Designing a minibinder for a DMP19 domain protein

The target is the DNA mimic protein DMP19 C-terminal domain-containing protein from Actinoplanes sp. OR16.

Target sequence: MLTSLQDPRCDDAWQASGYPDGMKPAFTPSEADLVWNRAAAQRGDGAGDRHLSALLLAHGAVMNGGPGHAASSLGSAELDAAVAGFRYFGLKELASVVQQFPEAGSSDEEEDRLNEAYLVLAPEDSLLFDAFAAKFFGSPSDFEPIKEQR

Starting binder: MNIKYFKTLIKFLGRILKAIEKIPKGKFVEIELTIEEKKEKQKAAKKLRKEGYTTKEAKFIAIHGENPEIGERAKKIFDENEELVNYYLGINQ

Modelled complex:
């Protein structure tokens, strides 16, 4: 395997920053961690923030009830925004599966097919985090800045 | 009440608690679940929603039904990380 900095962990964030000696590096939040958590709370005004928030809303719904639950609990606008969010982060196969979620209500077989496809394509939450982090560090102006003022 | 689905929910709350306790607030947290465990969690959450339980009620029952001392610590951690817990549990009315 290439000794690339594309390890699924947030290696790019680690390389780009110095961290304080008074804290273990693994326990200090990076900017990517802060932006991720802000988006999970549905905050952040940049286009990238809105894409991440839309993605996380759909992901949470899937993980807590499957594609049918996601389709029924999200409106069509929220589901469309989630599809765009997955695409923005380069997760095109996941976006395609999420786009089909309205079909999950047609039968248990469709529900099971779409759920399996989703879980296989997103086997770890770190896959989503790493895709986000790559986009965040490649296009930081798409995200509301993290300020140090408080 | 279906105890089986509450035991499943308690198991996953325990996984969430362990992950949060290892990582300082503000860091990304990975909860390691197999596909089968994810499906098990999805089923349990769906059944509890059908029975009318909210995420808050399910957390309360899990915390106070297992061990009171661990329950108080877990309650504080879950309250401080409510958005993360809600995304993983999603048991809303």
């Amino acid at each position: 395997m290439l000794t690339s900095l594309q390890d699924p962990r947030c290696d790019d964030a680690w390389q780009a920053s110095g961290y304080p000696d008074g804290m273990k590096p693994a326990f200090t939040p990076s900017e990517a961690d802060l932006v991720w958590n802000r988006a999970a709370a549905q905050r952040g005004d940049g286009a990238g923030d809105r894409h991440l928030s839309a993605l996380l809303l759909a992901h949470g719904a899937v993980m807590n009830g499957g594609p049918g639950h996601a389709a029924s609990s999200l409106g069509s606008a929220e589901l469309d925004a989630a599809v765009a969010g997955f695409r923005y982060f380069g997760l095109k196969e996941l976006a395609s599966v999420v786009q089909q979620f309205p079909e999950a209500g047609s039968s248990d077989e469709e529900e099971d097919r779409l759920n399996e496809a989703y879980l296989v394509l997103a086997p770890e939450d770190s896959l989503l985090f790493d895709a986000f982090a790559a986009k965040f560090f490649g296009s930081p102006s798409d995200f509301e800045p993290i300020k140090e003022q408080r | 009440m279906n105890i089986k689905y509450f035991k499943t929910l308690i198991k996953f709350l325990g996984r969430i608690l362990k992950a949060i306790e290892k990582i300082p607030k503000g860091k990304f947290v990975e909860i390691e679940l197999t596909i089968e465990e994810k499906k098990e969690k999805q089923k349990a959450a769906k059944k509890l929603r059908k029975e009318g339980y909210t995420t808050k009620e399910a957390k309360f029952i899990a915390i106070h039904g297992e061990n009171p001392e661990i329950g108080e610590r877990a309650k504080k951690i879950f309250d401080e990380n409510e958005e993360l817990v809600n995304y993983y549990l999603g048991i809303n009315q």

Every structure here is modeled, and every effect on binding is a prediction rather than a measurement.

Does G14L/K27A/F28K hurt binding? The binder's G14, in helix 1, has no steady target contact. In the following loop, K27 lies against target T28 and P29 and forms a salt bridge with D33, while F28 packs against target W36, D125, S126 and F129 and hydrogen-bonds to D33 through its backbone. Yes, predicted binding suffers badly. The model cannot place the binder reliably, and any of the three mutations could be responsible.

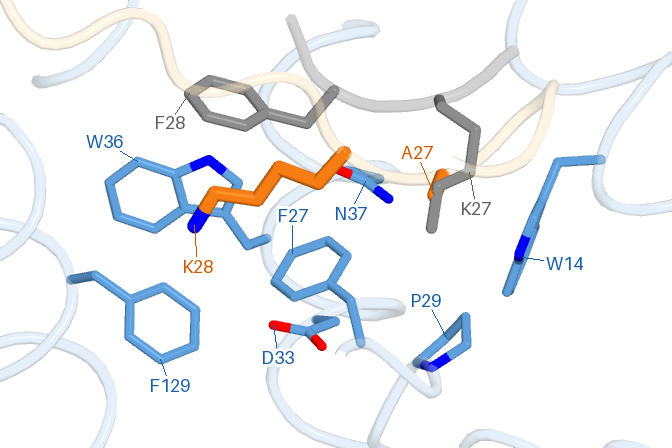
F28K and K27A near target D33, W36 and F129, with old side chains in gray, new ones in orange and target residues in blue. In every panel, a dashed line is a polar contact in that particular model; only those that persist from model to model count as bonds in the text.

Is K27A/F28K, which replaces the same two loop residues but keeps G14, predicted to improve on the baseline, our best design so far? No, it is a large step backward, again with no dependable binding position. G14L is therefore not needed for the loss. Giving up the salt bridge or putting a charge against the target's aromatic rings could each be costly.

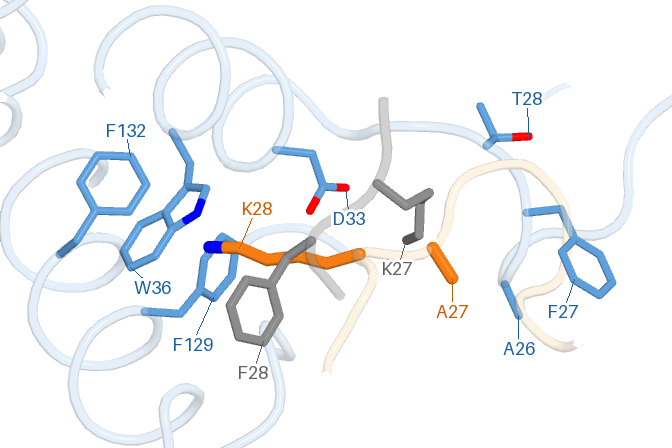
F28K and K27A near target D33, W36 and F129, with the variant laid onto the earlier pose.

Is G14L/F28K tolerated, with the binder's K27 left to pair with target D33? No, predicted affinity falls, though less steeply, and the placement remains uncertain. Suspicion turns to the one mutation these designs share, the loss of the ring that lies against target W36 and F129.

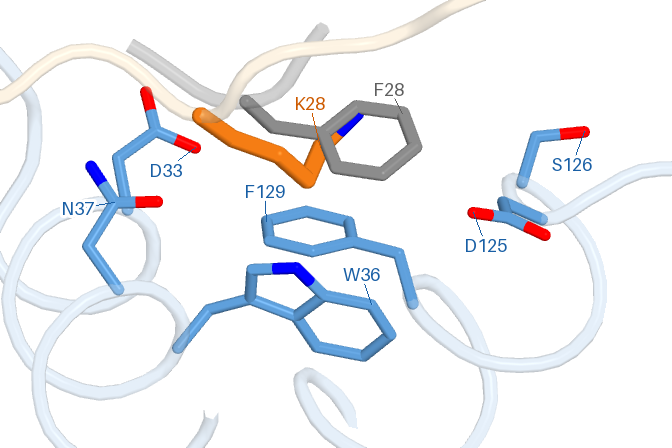
F28K near target W36, D125, S126 and F129.

Is K27R/E30H/Q42G an improvement or a regression? Besides K27, this changes the binder's loop residue E30, which rests on target E124 and D125 and hydrogen-bonds to the backbone of D125 and S126. Q42, in helix 2, hydrogen-bonds to target N115 and the V62 backbone and touches M63 and G65. The prediction is a regression, with no settled pose. Arginine keeps the charge at 27, so disrupted hydrogen bonds at 30 or 42 seem likelier causes.

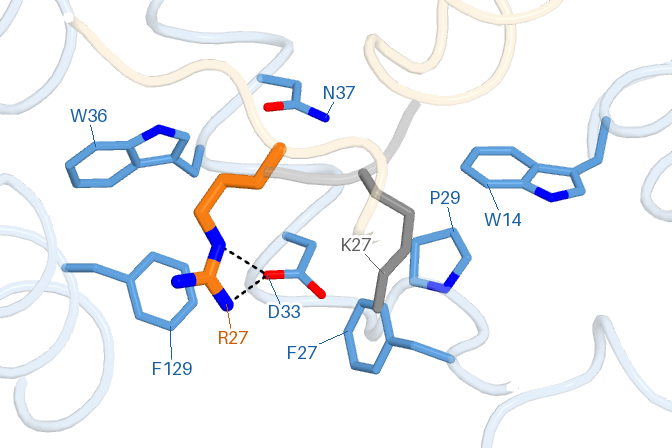
K27R near target P29, D33 and N37.

Does G26A/E30Y/Y87W weaken the interaction? Along with E30, it replaces the binder's loop residue G26, whose backbone hydrogen-bonds to target N37, and Y87 in helix 4, which touches target A40 and L56 and hydrogen-bonds through its backbone to N64. Yes, predicted binding is much weaker, and no reliable complex emerges. All three side chains grow at contact sites, so crowding is plausible, but we cannot single one out.

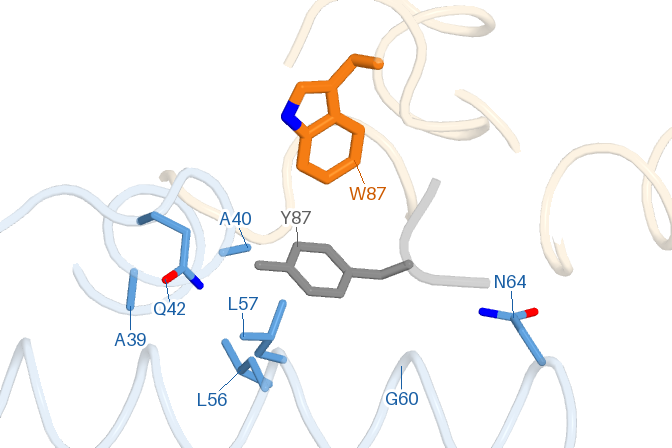
Y87W near target A40, L56 and G60, with the variant laid onto the earlier pose.

Would you expect E30R/K46I to beat the baseline? The binder's E30 sits beside acidic target residues, and K46, in helix 2, only grazes target N64 and E111. No, it is predicted to be far worse, and its position is unresolved. Arginine may look attractive near acids, but it cannot accept hydrogen bonds from backbone NH groups, as glutamate probably does here.

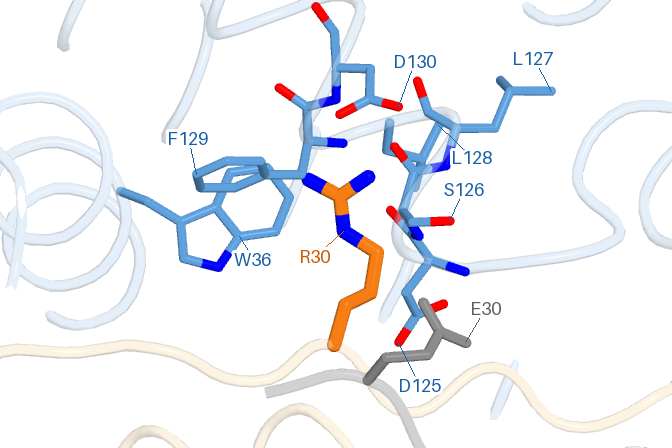
E30R near target D125, S126 and F129, with the variant laid onto the earlier pose.

Can the binder take F6L/H64E without losing affinity? Neither F6 in helix 1 nor H64 in helix 3 touches the target consistently. Yes, and predicted affinity even improves. The new residues make no steady contact either, so the interface does not explain the gain. Both mutations enter the baseline.

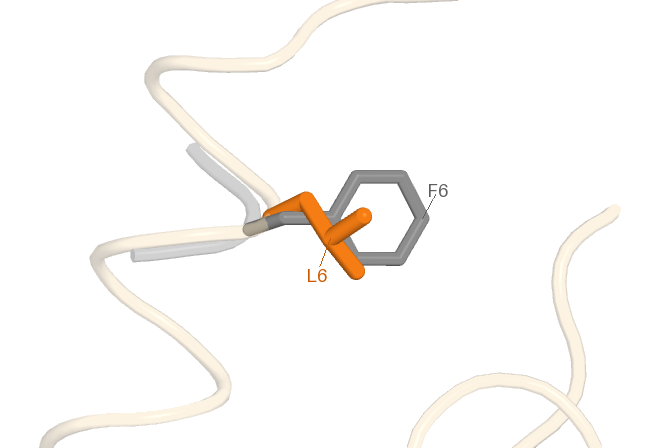
F6L, with no target residue close enough to draw.

On this baseline, is K27A/F28K a gain or a loss? The binder's K27 still touches target P29 and pairs with D33, and F28 keeps its contacts around W36 and F129. It is a large predicted loss. The binder shifts, and A27 merely brushes target P29, D33 and N37. K28 reaches W36 and F129 but lacks the D125 and S126 contacts and the bond to D33. The binder's E30 also loses its contact with target E124 and its bond to D125, suggesting that the loop's contacts depend on one another.

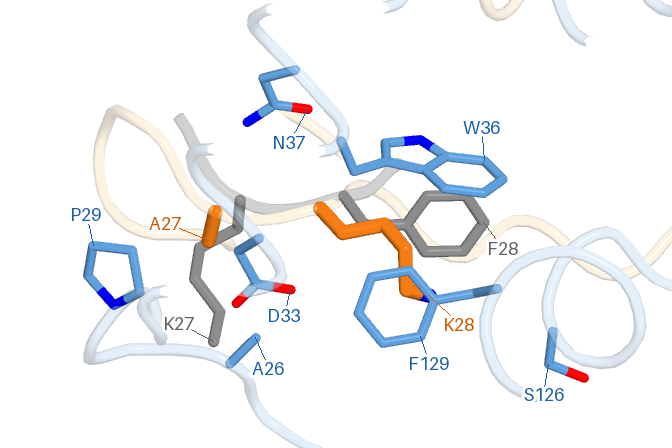
F28K and K27A near target P29, D33, W36 and F129.

Does E30Q/I35W hurt binding? The binder's E30 bonds to the target backbone despite the like charges of E124 and D125, and I35, in helix 2, rests on target L119. Yes, the predicted damage is severe, leaving no trustworthy pose. Glutamine removes the repulsion but may be a weaker partner for the backbone, and tryptophan may be too bulky at 35.

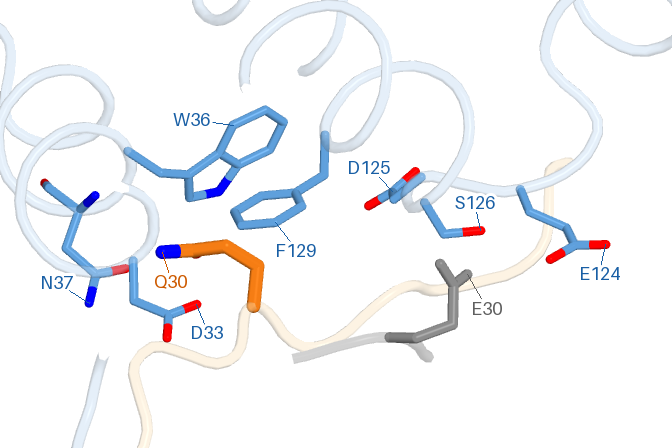
E30Q near target E124, D125 and S126, with the variant laid onto the earlier pose.

Is E30R/K39R predicted to be an improvement? E30 changes again, this time with the binder's K39 in helix 2, which forms a salt bridge with target E116 and touches L119. No, it is a long step backward, with no clear docking position. K39R preserves the charge, making E30R the stronger suspect. Histidine, tyrosine, glutamine and arginine at 30 all appear in losing designs, though never alone.

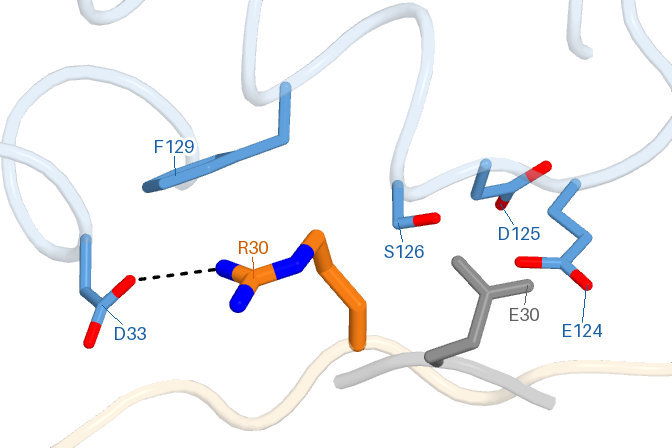
E30R near target E124, D125 and S126.

Is L9Y/I23V/K27A tolerated? The binder's L9 in helix 1 and I23 in the loop have no steady target contacts, while K27 holds its salt bridge to target D33. Yes, and predicted affinity rises greatly. The pose shifts: V23 and A27 both meet target F27, and A27 also touches P29 and hydrogen-bonds to N37 through its backbone. The binder's Y87 gains contact with target A40, while Y9 makes no steady contact. Smaller side chains may let the loop settle against the target's ring, though the credit belongs to the set. The salt bridge is evidently dispensable here, and all three mutations are kept.

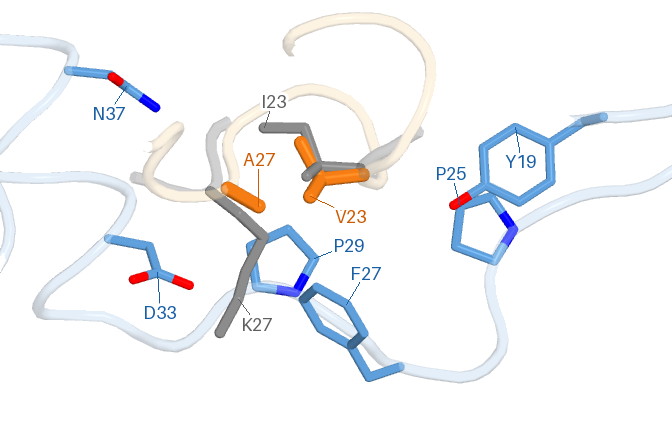
K27A and I23V near target F27, P29 and N37, with the old binder laid onto the new pose.

Is I3L/V23S/F28K an advance or a regression? The binder's I3, in helix 1, has no regular target contact, V23 leans on target F27, and F28 lies against W36, D125, S126 and F129. It is a large predicted regression, and the model finds no convincing placement. Two nonpolar residues facing aromatic rings turn polar at once, which probably weakens the loop's hold.

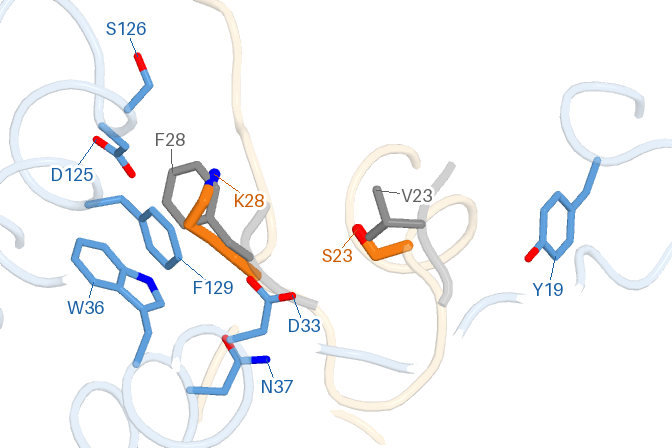
F28K and V23S near target Y19, W36 and F129.

Does F28K alone, replacing the ring beside target W36 and F129, hurt binding? Yes, predicted binding drops sharply. The binder shifts, and K28 only skims target S126 and F129. The binder's E30 loses its contact with target E124 and its bonds to the D125 and S126 backbone. This isolates the mutation: phenylalanine seems both to cover an aromatic patch and to hold E30 in place, and a flexible, charged lysine does neither well.

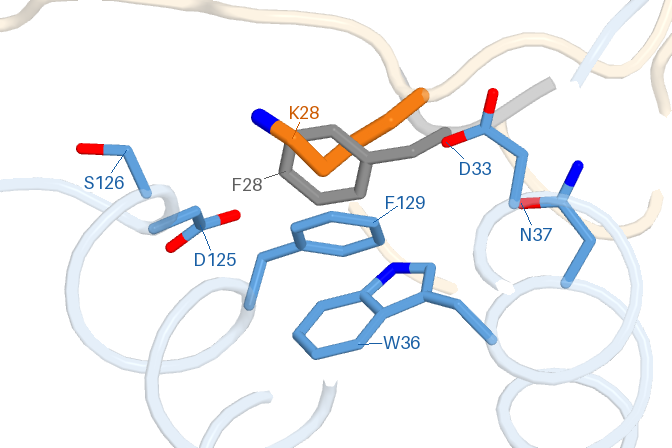
F28K beside target W36, S126 and F129.

Should A74V improve on the baseline? The binder's A74, in helix 4, sits against target W14. No, it is a predicted step backward. The pose moves, and V74 has no lasting target contact. The branched side chain may be too large for the close approach that alanine allows.

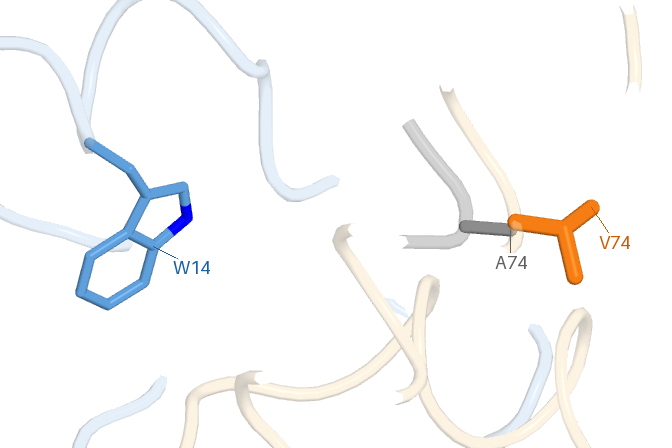
A74V beside target W14.

Is K22A tolerated without loss of affinity? The binder's K22, at the end of helix 1, hydrogen-bonds to target Y19 through its backbone. No, predicted affinity is lost, and A22 makes no steady contact. Alanine has the same backbone atoms, so the effect is presumably indirect, perhaps through the position of the helix end.

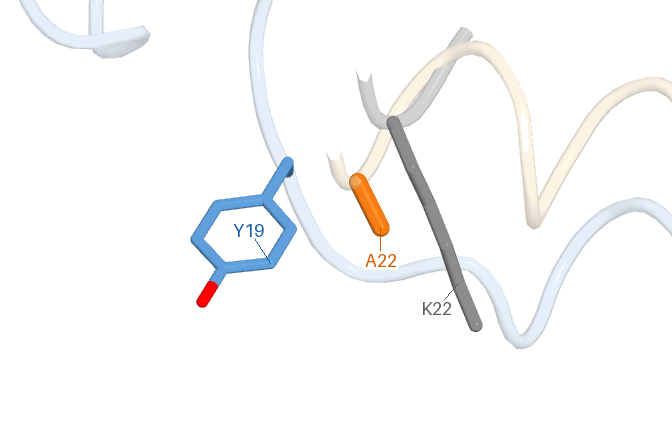
K22A beside target Y19.

Is G14L/I35T an improvement or a regression? The binder's G14 now just brushes target W14, and I35 rests on target L119. It is a predicted improvement. Yet L14 has no steady contact, T35 hardly reaches L119, and the binder's K38 loses its contact with L119. The contacts do not account for the gain, although leucine favors a helix more than glycine does and may steady helix 1. Both mutations are carried forward.

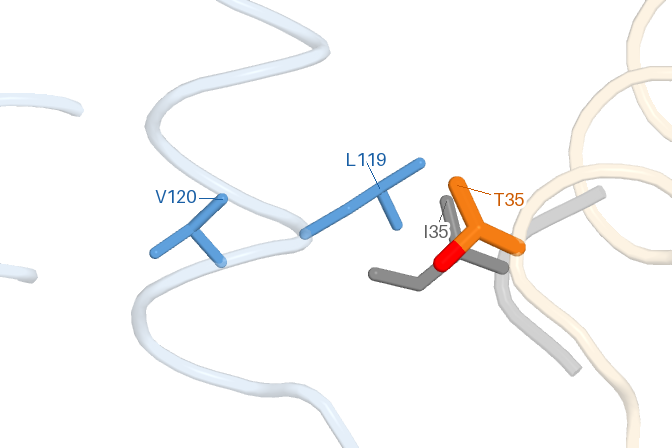
I35T near target L119 and V120.

Does K59L hurt binding? The binder's K59, in helix 3, has no consistent contact with the target. No, it is predicted to help. L59 also stays clear of the target, but the binder's T35 now packs against target L119, while Q42 loses its contact with M63. The benefit is probably indirect, and the mutation is kept.

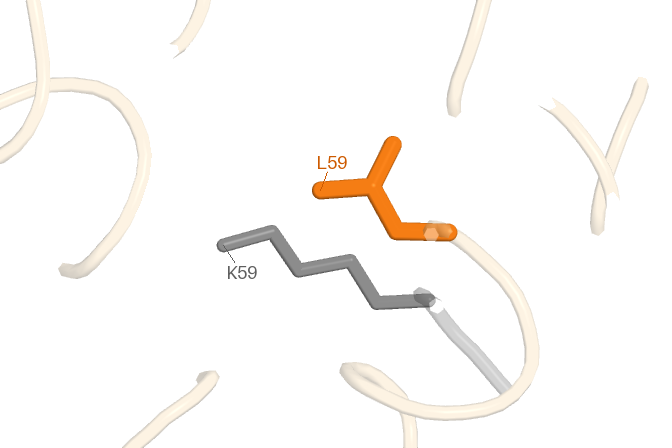
K59L, with the old binder laid onto the new pose and no target residue close enough to draw.

The best design overall carries F6L/L9Y/G14L/I23V/K27A/I35T/K59L/H64E. It is predicted to bind far better than the start, with a confidently modeled interface.

Final binder: MNIKYLKTYIKFLLRILKAIEKVPKGAFVEIELTTEEKKEKQKAAKKLRKEGYTTKEALFIAIEGENPEIGERAKKIFDENEELVNYYLGINQ

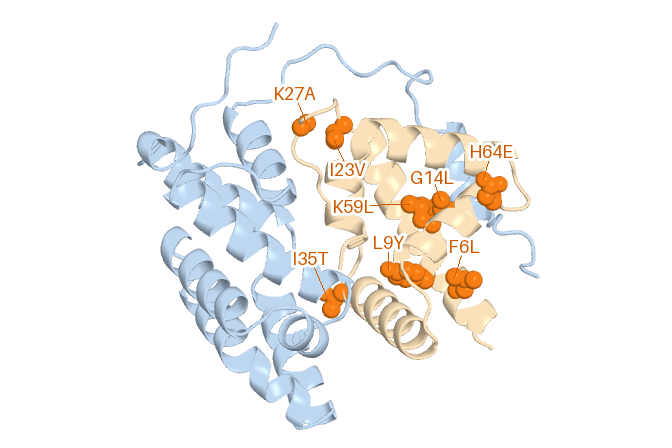
The whole final complex, with the target pale blue, the binder pale orange and side chains that differ from the start as orange spheres.

What does this target want from a binder? The predictions most clearly favor phenylalanine at binder position 28, against target W36 and F129. They also favor glutamate at 30, bonding to the backbone of target D125 and S126 despite the nearby acids, and the combination of small nonpolar residues at 23 and 27, in the loop beside target F27.

The best model adds a polar face on binder helix 2: K38 bonds to the backbone of target P123, K39 pairs with E116, K41 bonds to N64, and Q42 to N115 and V62. Threonine at 35 suffices against target L119. In helix 4, the binder's Y87 lies on target A40, L56 and G60, while E83 and K76 pair with target R43 and D21. The binder's L14, R73 and I77 gather around target W14. These roles are seen in the model but not tested singly.

The predictions argue against lysine at binder position 28, valine at 74 and alanine at 22, each unfavorable alone. Less directly, they argue against replacing E30, even with a positive charge that seems to complement the surface. They also favor exploring residues that make no steady contact, since two of the predicted gains come entirely from such positions.